# Varying a nanobody against an immunity protein

Our target is an immunity protein 40 domain-containing protein from Bacillota.

Here is its sequence: MQDYIVLLGRAGLEYHDKKGIKYFVDSELCMGDEYDEYDYAIYVDSIKRMDSDRNLNNNEKIKIAEKVLFLCKKDGMKPQLFYDK

And here is our starting nanobody, numbered sequentially along the chain: DVQLVESGGGLVQPGGSLRLSCAASGFTFSSYGMGWFRQAPGKEREFIGAISASGYTRFYAVSEWGRFTISRDNSKNTLYLQMNSLRPEDTAVYYCAAHRLLLRFYGLEADYWGQGTLVTVSS

Predicted structure:
Amino acid sequence: MQDYIVLLGRAGLEYHDKKGIKYFVDSELCMGDEYDEYDYAIYVDSIKRMDSDRNLNNNEKIKIAEKVLFLCKKDGMKPQLFYDK
Amino acid sequence: DVQLVESGGGLVQPGGSLRLSCAASGFTFSSYGMGWFRQAPGKEREFIGAISASGYTRFYAVSEWGRFTISRDNSKNTLYLQMNSLRPEDTAVYYCAAHRLLLRFYGLEADYWGQGTLVTVSS
Repeated sequence: MQDYIVLLGRAGLEYHDKKGIKYFVDSELCMGDEYDEYDYAIYVDSIKRMDSDRNLNNNEKIKIAEKVLFLCKKDGMKPQLFYDK
Repeated sequence: DVQLVESGGGLVQPGGSLRLSCAASGFTFSSYGMGWFRQAPGKEREFIGAISASGYTRFYAVSEWGRFTISRDNSKNTLYLQMNSLRPEDTAVYYCAAHRLLLRFYGLEADYWGQGTLVTVSS
């Protein structure tokens, strides 16, 4: 079973893990200088499980963020993680 | 030489469906993000949606939500656009496009463009 990302337009994405659990990830297209360091911002503290009211702890958020980062890079994006949101 | 050749356009009644194809050659298709664009007469070209090289990441322009489906077959070097519930305002020339950087399609940028196929939605 393959995990994957669904972009929700210019902002927001869903991460679907290998077990079929969905996570919302606040994120956004970055329109800065065209050859900036990144073209997509991922807000790690925003990560939440969509089928549960339970807040994720920091370790859980970081692990999901790393998977999202990897999948974005693999799909031809230049993602960057942001932690202060 | 790089070629992107769209096909499947034509005249269709409102409420009908069409499937557009884009045959690619002259580059490593599986390494490129692919997108669909359209341009109605007298209007600016607009982004419809895109699919990543792997096919796992897909996204669409908000105005086309739910009616259009983008897919690709890397074994056939072909990109597809399934269009359902067609409306007269969908009348346009439809173009496929390729880019190494997936999100550049939001800026209407592509490394390669097709010649287009005409879709007419009319009673």

Every structure and every effect on binding that we discuss comes from computation, not from experiment.

## 1. Thr57Ile

We begin in the binder's CDR2 with Thr57Ile, and the predicted effect is strongly positive. Threonine rests against target Leu7 and hydrogen-bonds to target Asp75. Isoleucine gives up that bond but nestles among the target's Ile5, Leu7, Cys72, Asp75 and Met77, a largely nonpolar pocket between strand and helix that probably suits a hydrocarbon better than a hydroxyl. Nearby, binder Tyr56 and Arg58 gain backbone hydrogen bonds with target Ile5. This variant becomes the parent, the design on which we build.

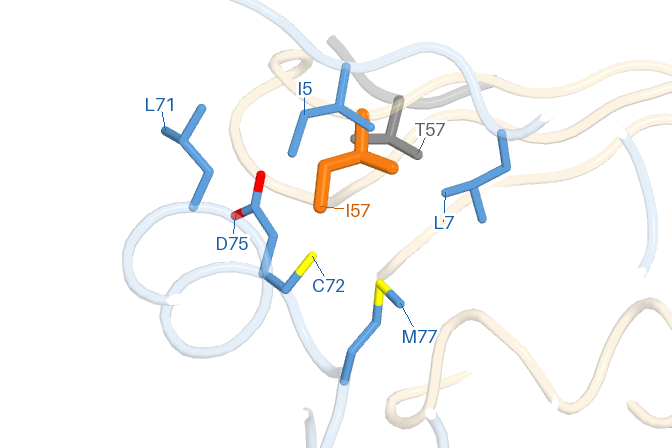
Thr57Ile, with the old side chain gray, the new one orange, and target residues including Ile5, Leu7 and Cys72 blue. The close-ups each come from a single predicted structure, whose polar contacts are dashed; a bond that most other predictions lack is treated as absent in the text.

## 2. Ile57Leu

Now take the isomer, Ile57Leu. It is computed to be highly unfavorable. Where isoleucine sat in the pocket, we no longer get a reliable placement of the binder at all. Both side chains are hydrophobic, so the likely issue is shape: leucine branches one carbon farther from the backbone. We keep isoleucine.

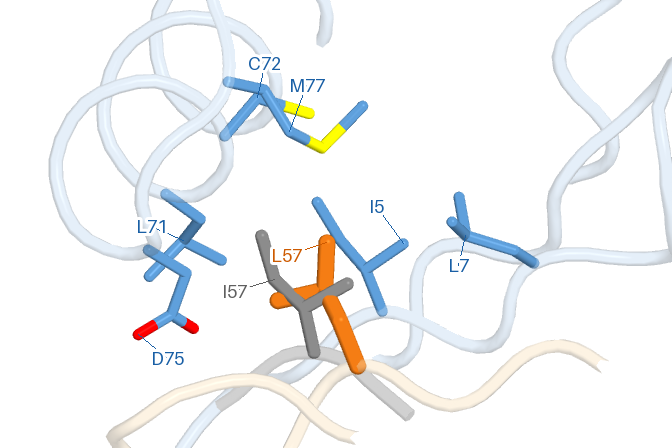
Ile57Leu among target Ile5, Leu7, Cys72 and Asp75.

## 3. Arg58Ile

One position along, Arg58Ile is predicted to be neutral. Arginine's contact with target Tyr4 goes, as does one between binder Trp65 and target Leu8. But position 58 keeps its backbone hydrogen bonds with target Ile5 and Leu7, which suggests that its main chain does much of the work. The parent stays.

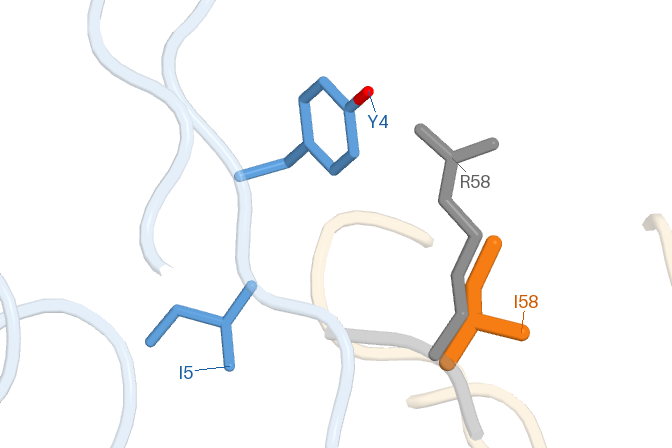
Arg58Ile beside target Tyr4 and Ile5.

## 4. Ser52Tyr and Arg58Leu

This trial pairs Ser52Tyr with Arg58Leu, both in CDR2, for a large negative predicted effect. In the parent, Ser52 hydrogen-bonds to target Asp75, and Arg58 lies against target Tyr4. The variant yields no dependable complex, so we cannot inspect the new side chains or divide the blame. Neither is kept.

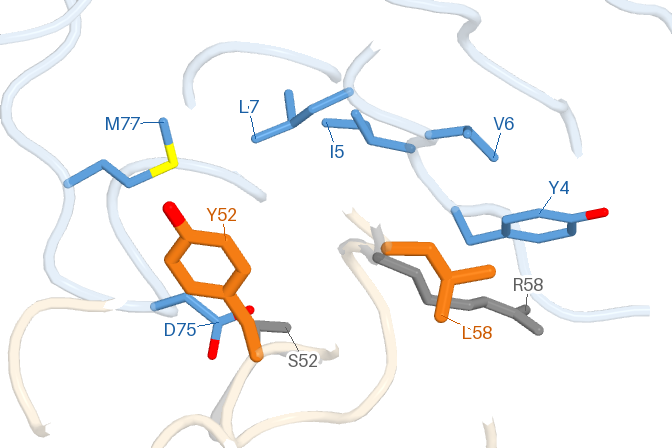
Ser52Tyr and Arg58Leu with target Tyr4, Ile5, Leu7 and Asp75.

## 5. Ser52Tyr and Tyr56Thr

What about Ser52Tyr with Tyr56Thr? This pair is also computed to be very unfavorable, and we set it aside. The parent's Tyr56 touches target Gln2 and Leu71, while the variant's binding geometry is uncertain. The shared Tyr52 makes us suspect crowding near target Asp75, although shortening residue 56 could contribute.

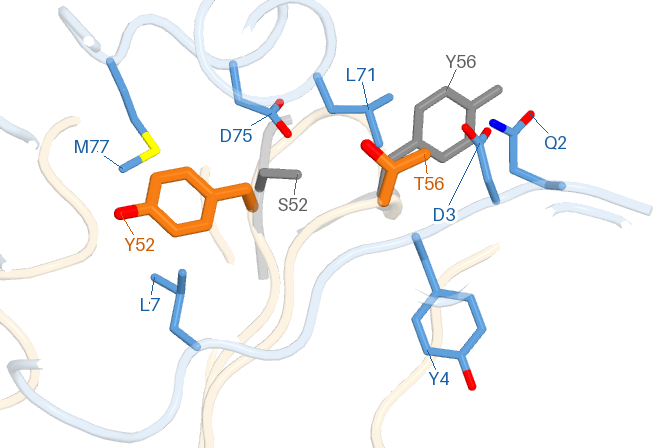
Ser52Tyr and Tyr56Thr with target Gln2, Leu71 and Asp75.

## 6. Ile57Tyr

With Ile57Tyr, the predicted effect is sharply negative. We trade isoleucine's contacts with target Ile5, Leu7 and Cys72 for a complex too uncertain to interpret. A plausible reading is that this pocket has trouble housing a long, rigid ring with a polar tip. Isoleucine remains.

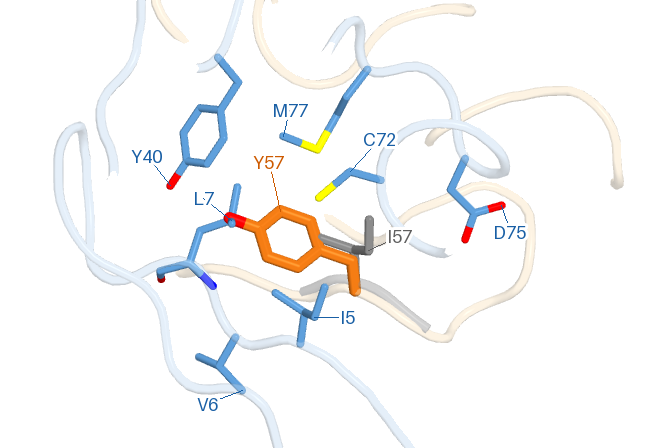
Ile57Tyr laid onto the parent's pose, near target Ile5, Leu7, Tyr40 and Cys72.

## 7. Ala53Gly and Arg58Leu

Next come Ala53Gly and Arg58Leu, together computed to be favorable. Glycine, like alanine, only grazes target Asp75. Leucine, like arginine, lies against target Tyr4 and keeps the backbone bonds to target Ile5 and Leu7. Elsewhere, binder Ile57 and Leu102 lose contact with target Met77, and binder Tyr106 loses a hydrogen bond to target Arg10.

So the contacts don't explain the gain, and we can't credit either mutation alone. Both go into the new parent.

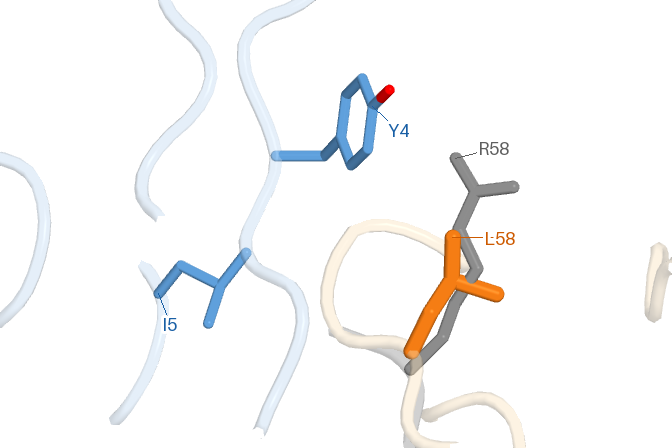
Arg58Leu next to target Tyr4 and Ile5.

## 8. Ile57Phe and Leu103Lys

Here we combine Ile57Phe with a CDR3 mutation, Leu103Lys, and the predicted effect is strongly negative. Phenylalanine still reaches target Ile5, Leu7 and Cys72, but exchanges Asp75 for Met77. Lysine retains leucine's contacts with target Leu29 and Asp39, loses Met77, and hydrogen-bonds to the backbone of target Cys30.

The ring may fit awkwardly, or the charge may be costly beside nonpolar residues; we can't separate the two. Notice that binder Leu58 and Tyr60 even gain contacts, so added contacts are no guarantee. We keep the parent.

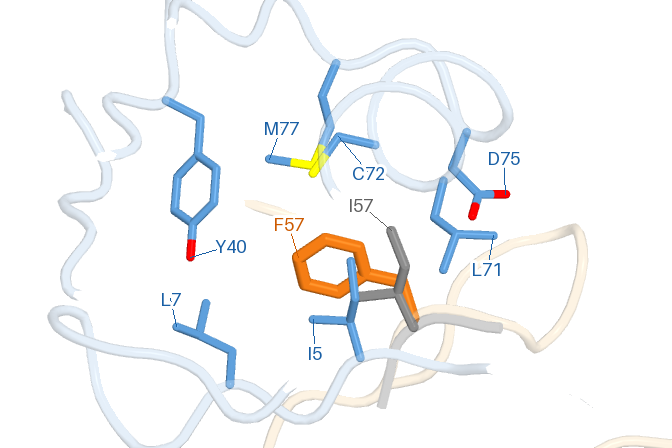
Ile57Phe among target Ile5, Leu7, Cys72 and Met77.

## 9. Leu103Ser

Staying in CDR3, Leu103Ser is computed to be unfavorable. Leucine spans target Leu29, Asp39 and Met77, whereas serine merely brushes target Leu29, Met31 and Asp39. Binder Tyr106 also loses a hydrogen bond to target Gly9. A small polar residue probably leaves this hydrophobic patch poorly covered, so leucine stays.

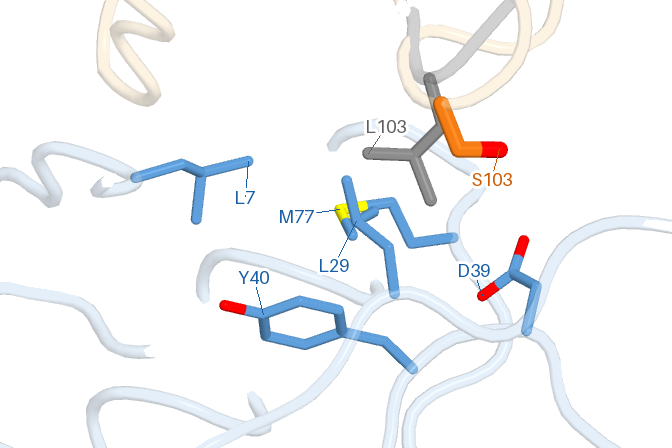
Leu103Ser facing target Leu29, Asp39, Tyr40 and Met77.

## 10. Ser54Lys

Back in CDR2, the predicted effect of Ser54Lys is negative. Serine bonds to target Asp75 through both its backbone and its hydroxyl. Lysine keeps only the backbone bond and lies along target Lys74 and Asp75. You might expect a salt bridge, but none appears. Losing the hydroxyl, and perhaps bringing two lysines together, could explain the cost. We retain serine.

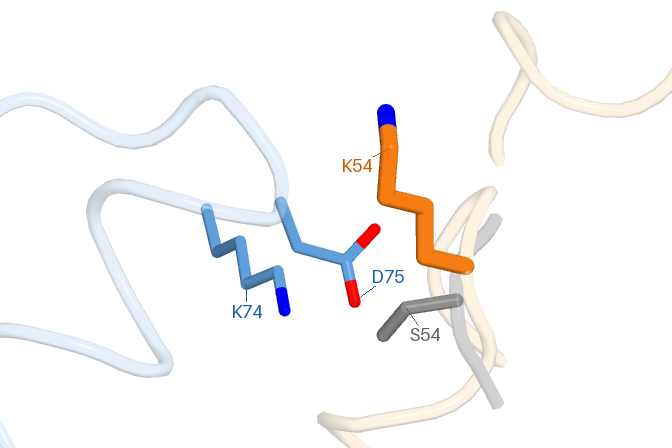
Ser54Lys beside target Lys74 and Asp75.

## 11. Ser52Trp

Ser52Trp, on its own, is computed to be highly unfavorable. Serine tucks against target Asp75 and hydrogen-bonds to it; with tryptophan, no trustworthy arrangement emerges. This time the loss belongs to position 52 alone, presumably through excess bulk, the missing hydroxyl, or both. The parent stands.

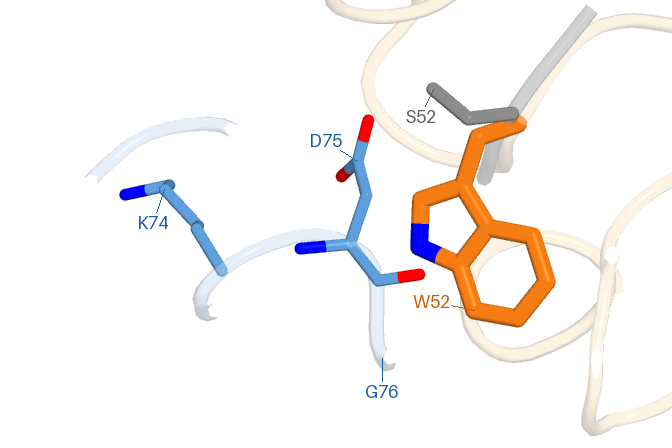
Ser52Trp near target Lys74, Asp75 and Gly76.

## 12. Leu58Asn

Leu58Asn leaves predicted binding essentially unchanged. Asparagine drops the contact with target Tyr4 but preserves the backbone bonds to target Ile5 and Leu7, while binder Leu102 and Tyr106 pick up contacts. Arginine, isoleucine, leucine and asparagine all support this strand pairing, which may be why the position is so tolerant. We continue with leucine.

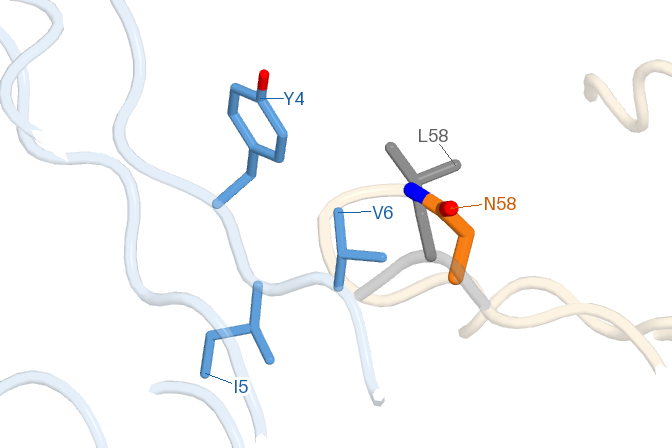
Leu58Asn alongside target Tyr4, Ile5 and Val6.

## 13. Ser54Trp and Ile57Tyr

Now two aromatics enter together, Ser54Trp and Ile57Tyr, with a large negative predicted effect. We remove both a hydroxyl that bonds to target Asp75 and the isoleucine in the pocket, and the binder can't be placed with confidence. Tyr57 was already damaging alone in an earlier parent, so we learn little about Trp54. Neither goes forward.

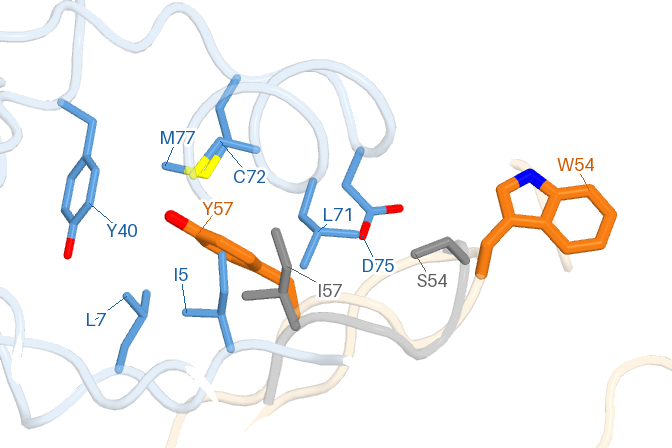
Ser54Trp and Ile57Tyr with target Ile5, Leu7, Cys72 and Asp75.

## 14. Ile57His

How about a smaller ring? Ile57His is computed to be very unfavorable, and we leave it behind. Isoleucine meets target Ile5, Leu7, Cys72 and Asp75, but histidine gives us no credible complex to compare. Being flat and polar, it may mismatch the pocket in both shape and chemistry.

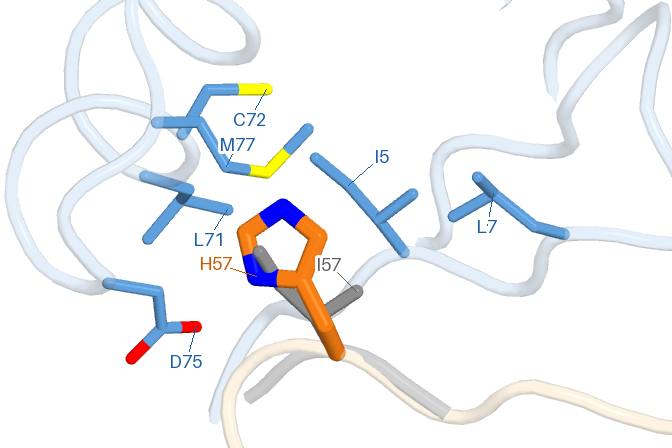
Ile57His amid target Ile5, Leu7, Cys72 and Asp75.

## 15. Ser52Lys

For Ser52Lys, the predicted effect is strongly negative. The hydroxyl that bonded to target Asp75 is gone, and the binder's position becomes uncertain. Offering that aspartate an opposite charge is apparently not enough. Lysine, tryptophan and tyrosine are all much larger than serine, which points to limited room. Serine stays.

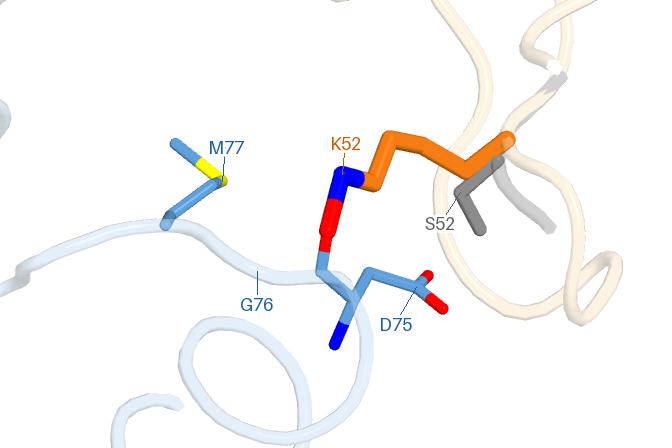
Ser52Lys near target Asp75, Gly76 and Met77.

## 16. Gly53Lys and Ile57Leu

Gly53Lys together with Ile57Leu is computed to be highly unfavorable. Lysine leans on target Asp75, which glycine hardly reached. Leucine keeps contact with target Ile5, Cys72 and Asp75, but swaps Leu7 for Leu71. That shift fits our idea that branching matters at position 57, though the lysine may share responsibility. We adopt neither.

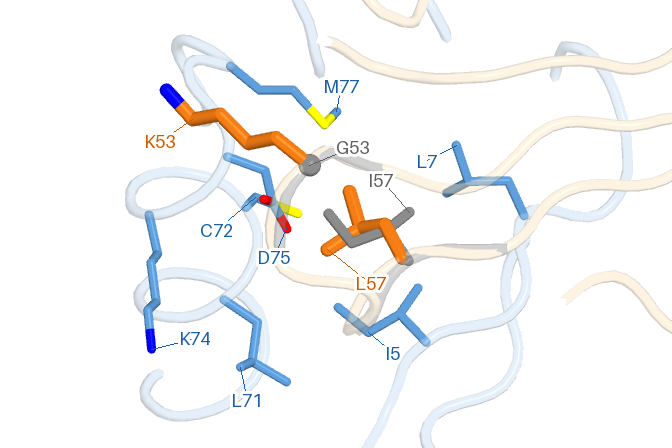
Gly53Lys and Ile57Leu with target Ile5, Leu7, Leu71 and Asp75.

## 17. Tyr56Arg

We turn to Tyr56Arg in CDR2, where the predicted effect is strongly positive. Arginine preserves tyrosine's contacts with target Gln2 and Leu71 and its backbone bond with target Ile5. It adds a salt bridge to target Asp3 and a hydrogen bond to that residue's backbone.

The likely advantage is that the long stem still packs while the charged tip finds a partner. Binder residues 58 to 60 also gain contacts with target Val6 and Gly9, although binder Tyr106 loses its bond to Gly9. This is our new parent.

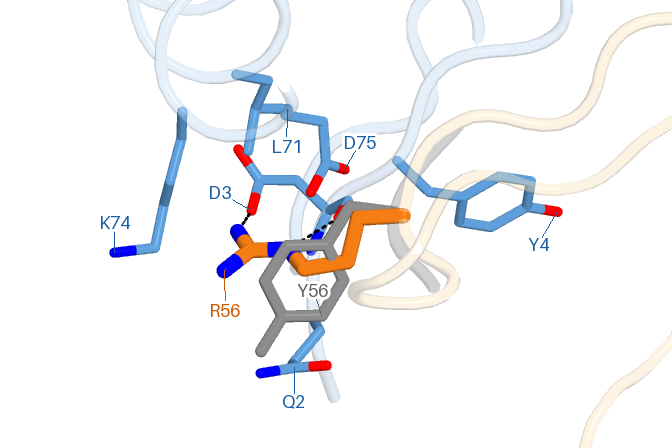
Tyr56Arg with target Gln2, Asp3 and Leu71.

## 18. Gly107Trp

In CDR3, Gly107Trp is computed to make no appreciable difference. Glycine scarcely reaches target Met31, while tryptophan settles against target Leu29. There seems to be room for the ring, but the contacts don't tell us why it brings no benefit. We keep glycine.

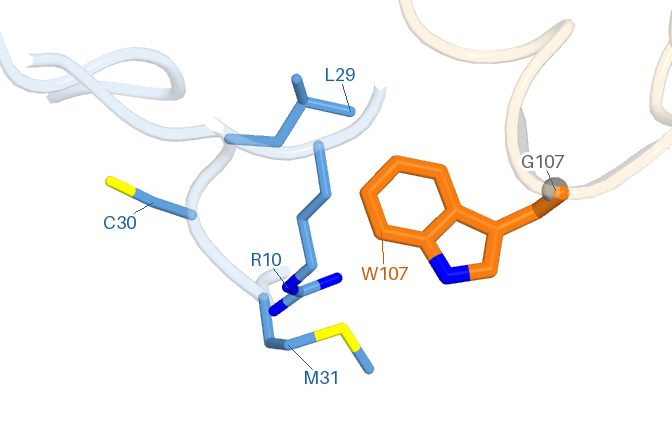
Gly107Trp near target Arg10, Leu29 and Met31.

## The resulting design and what the target wants

Our best design is the one from trial 17. It carries Ala53Gly, Tyr56Arg, Thr57Ile and Arg58Leu, has a confidently modelled interface, and is computed to be far more favorable than the start.

Here is its sequence: DVQLVESGGGLVQPGGSLRLSCAASGFTFSSYGMGWFRQAPGKEREFIGAISGSGRILFYAVSEWGRFTISRDNSKNTLYLQMNSLRPEDTAVYYCAAHRLLLRFYGLEADYWGQGTLVTVSS

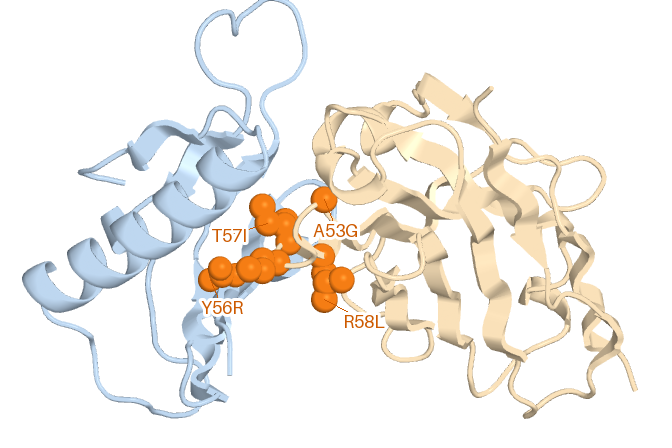
The whole final complex, with the target pale blue, the binder pale orange, and side chains that differ from the start as orange spheres.

So what do the predictions favor? First, a binder whose CDR2 and adjoining framework run along a target strand, with residues 56, 58 and 60 making backbone bonds to target Ile5, Leu7 and Gly9. Position 58 accepts varied side chains; our leucine arrives with Gly53, and their contributions remain unseparated.

Second, they favor specific side chains on that segment: isoleucine at 57 for the nonpolar pocket, and arginine at 56 to reach target Asp3. Small, hydrogen-bonding serines at binder positions 52 and 54 suit target Asp75.

Third, they favor hydrophobic cover from CDR3, with Leu103 over target Leu29 and Met77. Binder Phe59 and Tyr106 also meet target Leu29, though no trial tests them.

The predictions argue against leucine or rings at 57, large residues at 52, lysine at 54 and serine at 103. And they give no reason to add positive charge simply because an aspartate is nearby: it pays off here where the side chain forms a salt bridge while preserving the contacts that position already makes.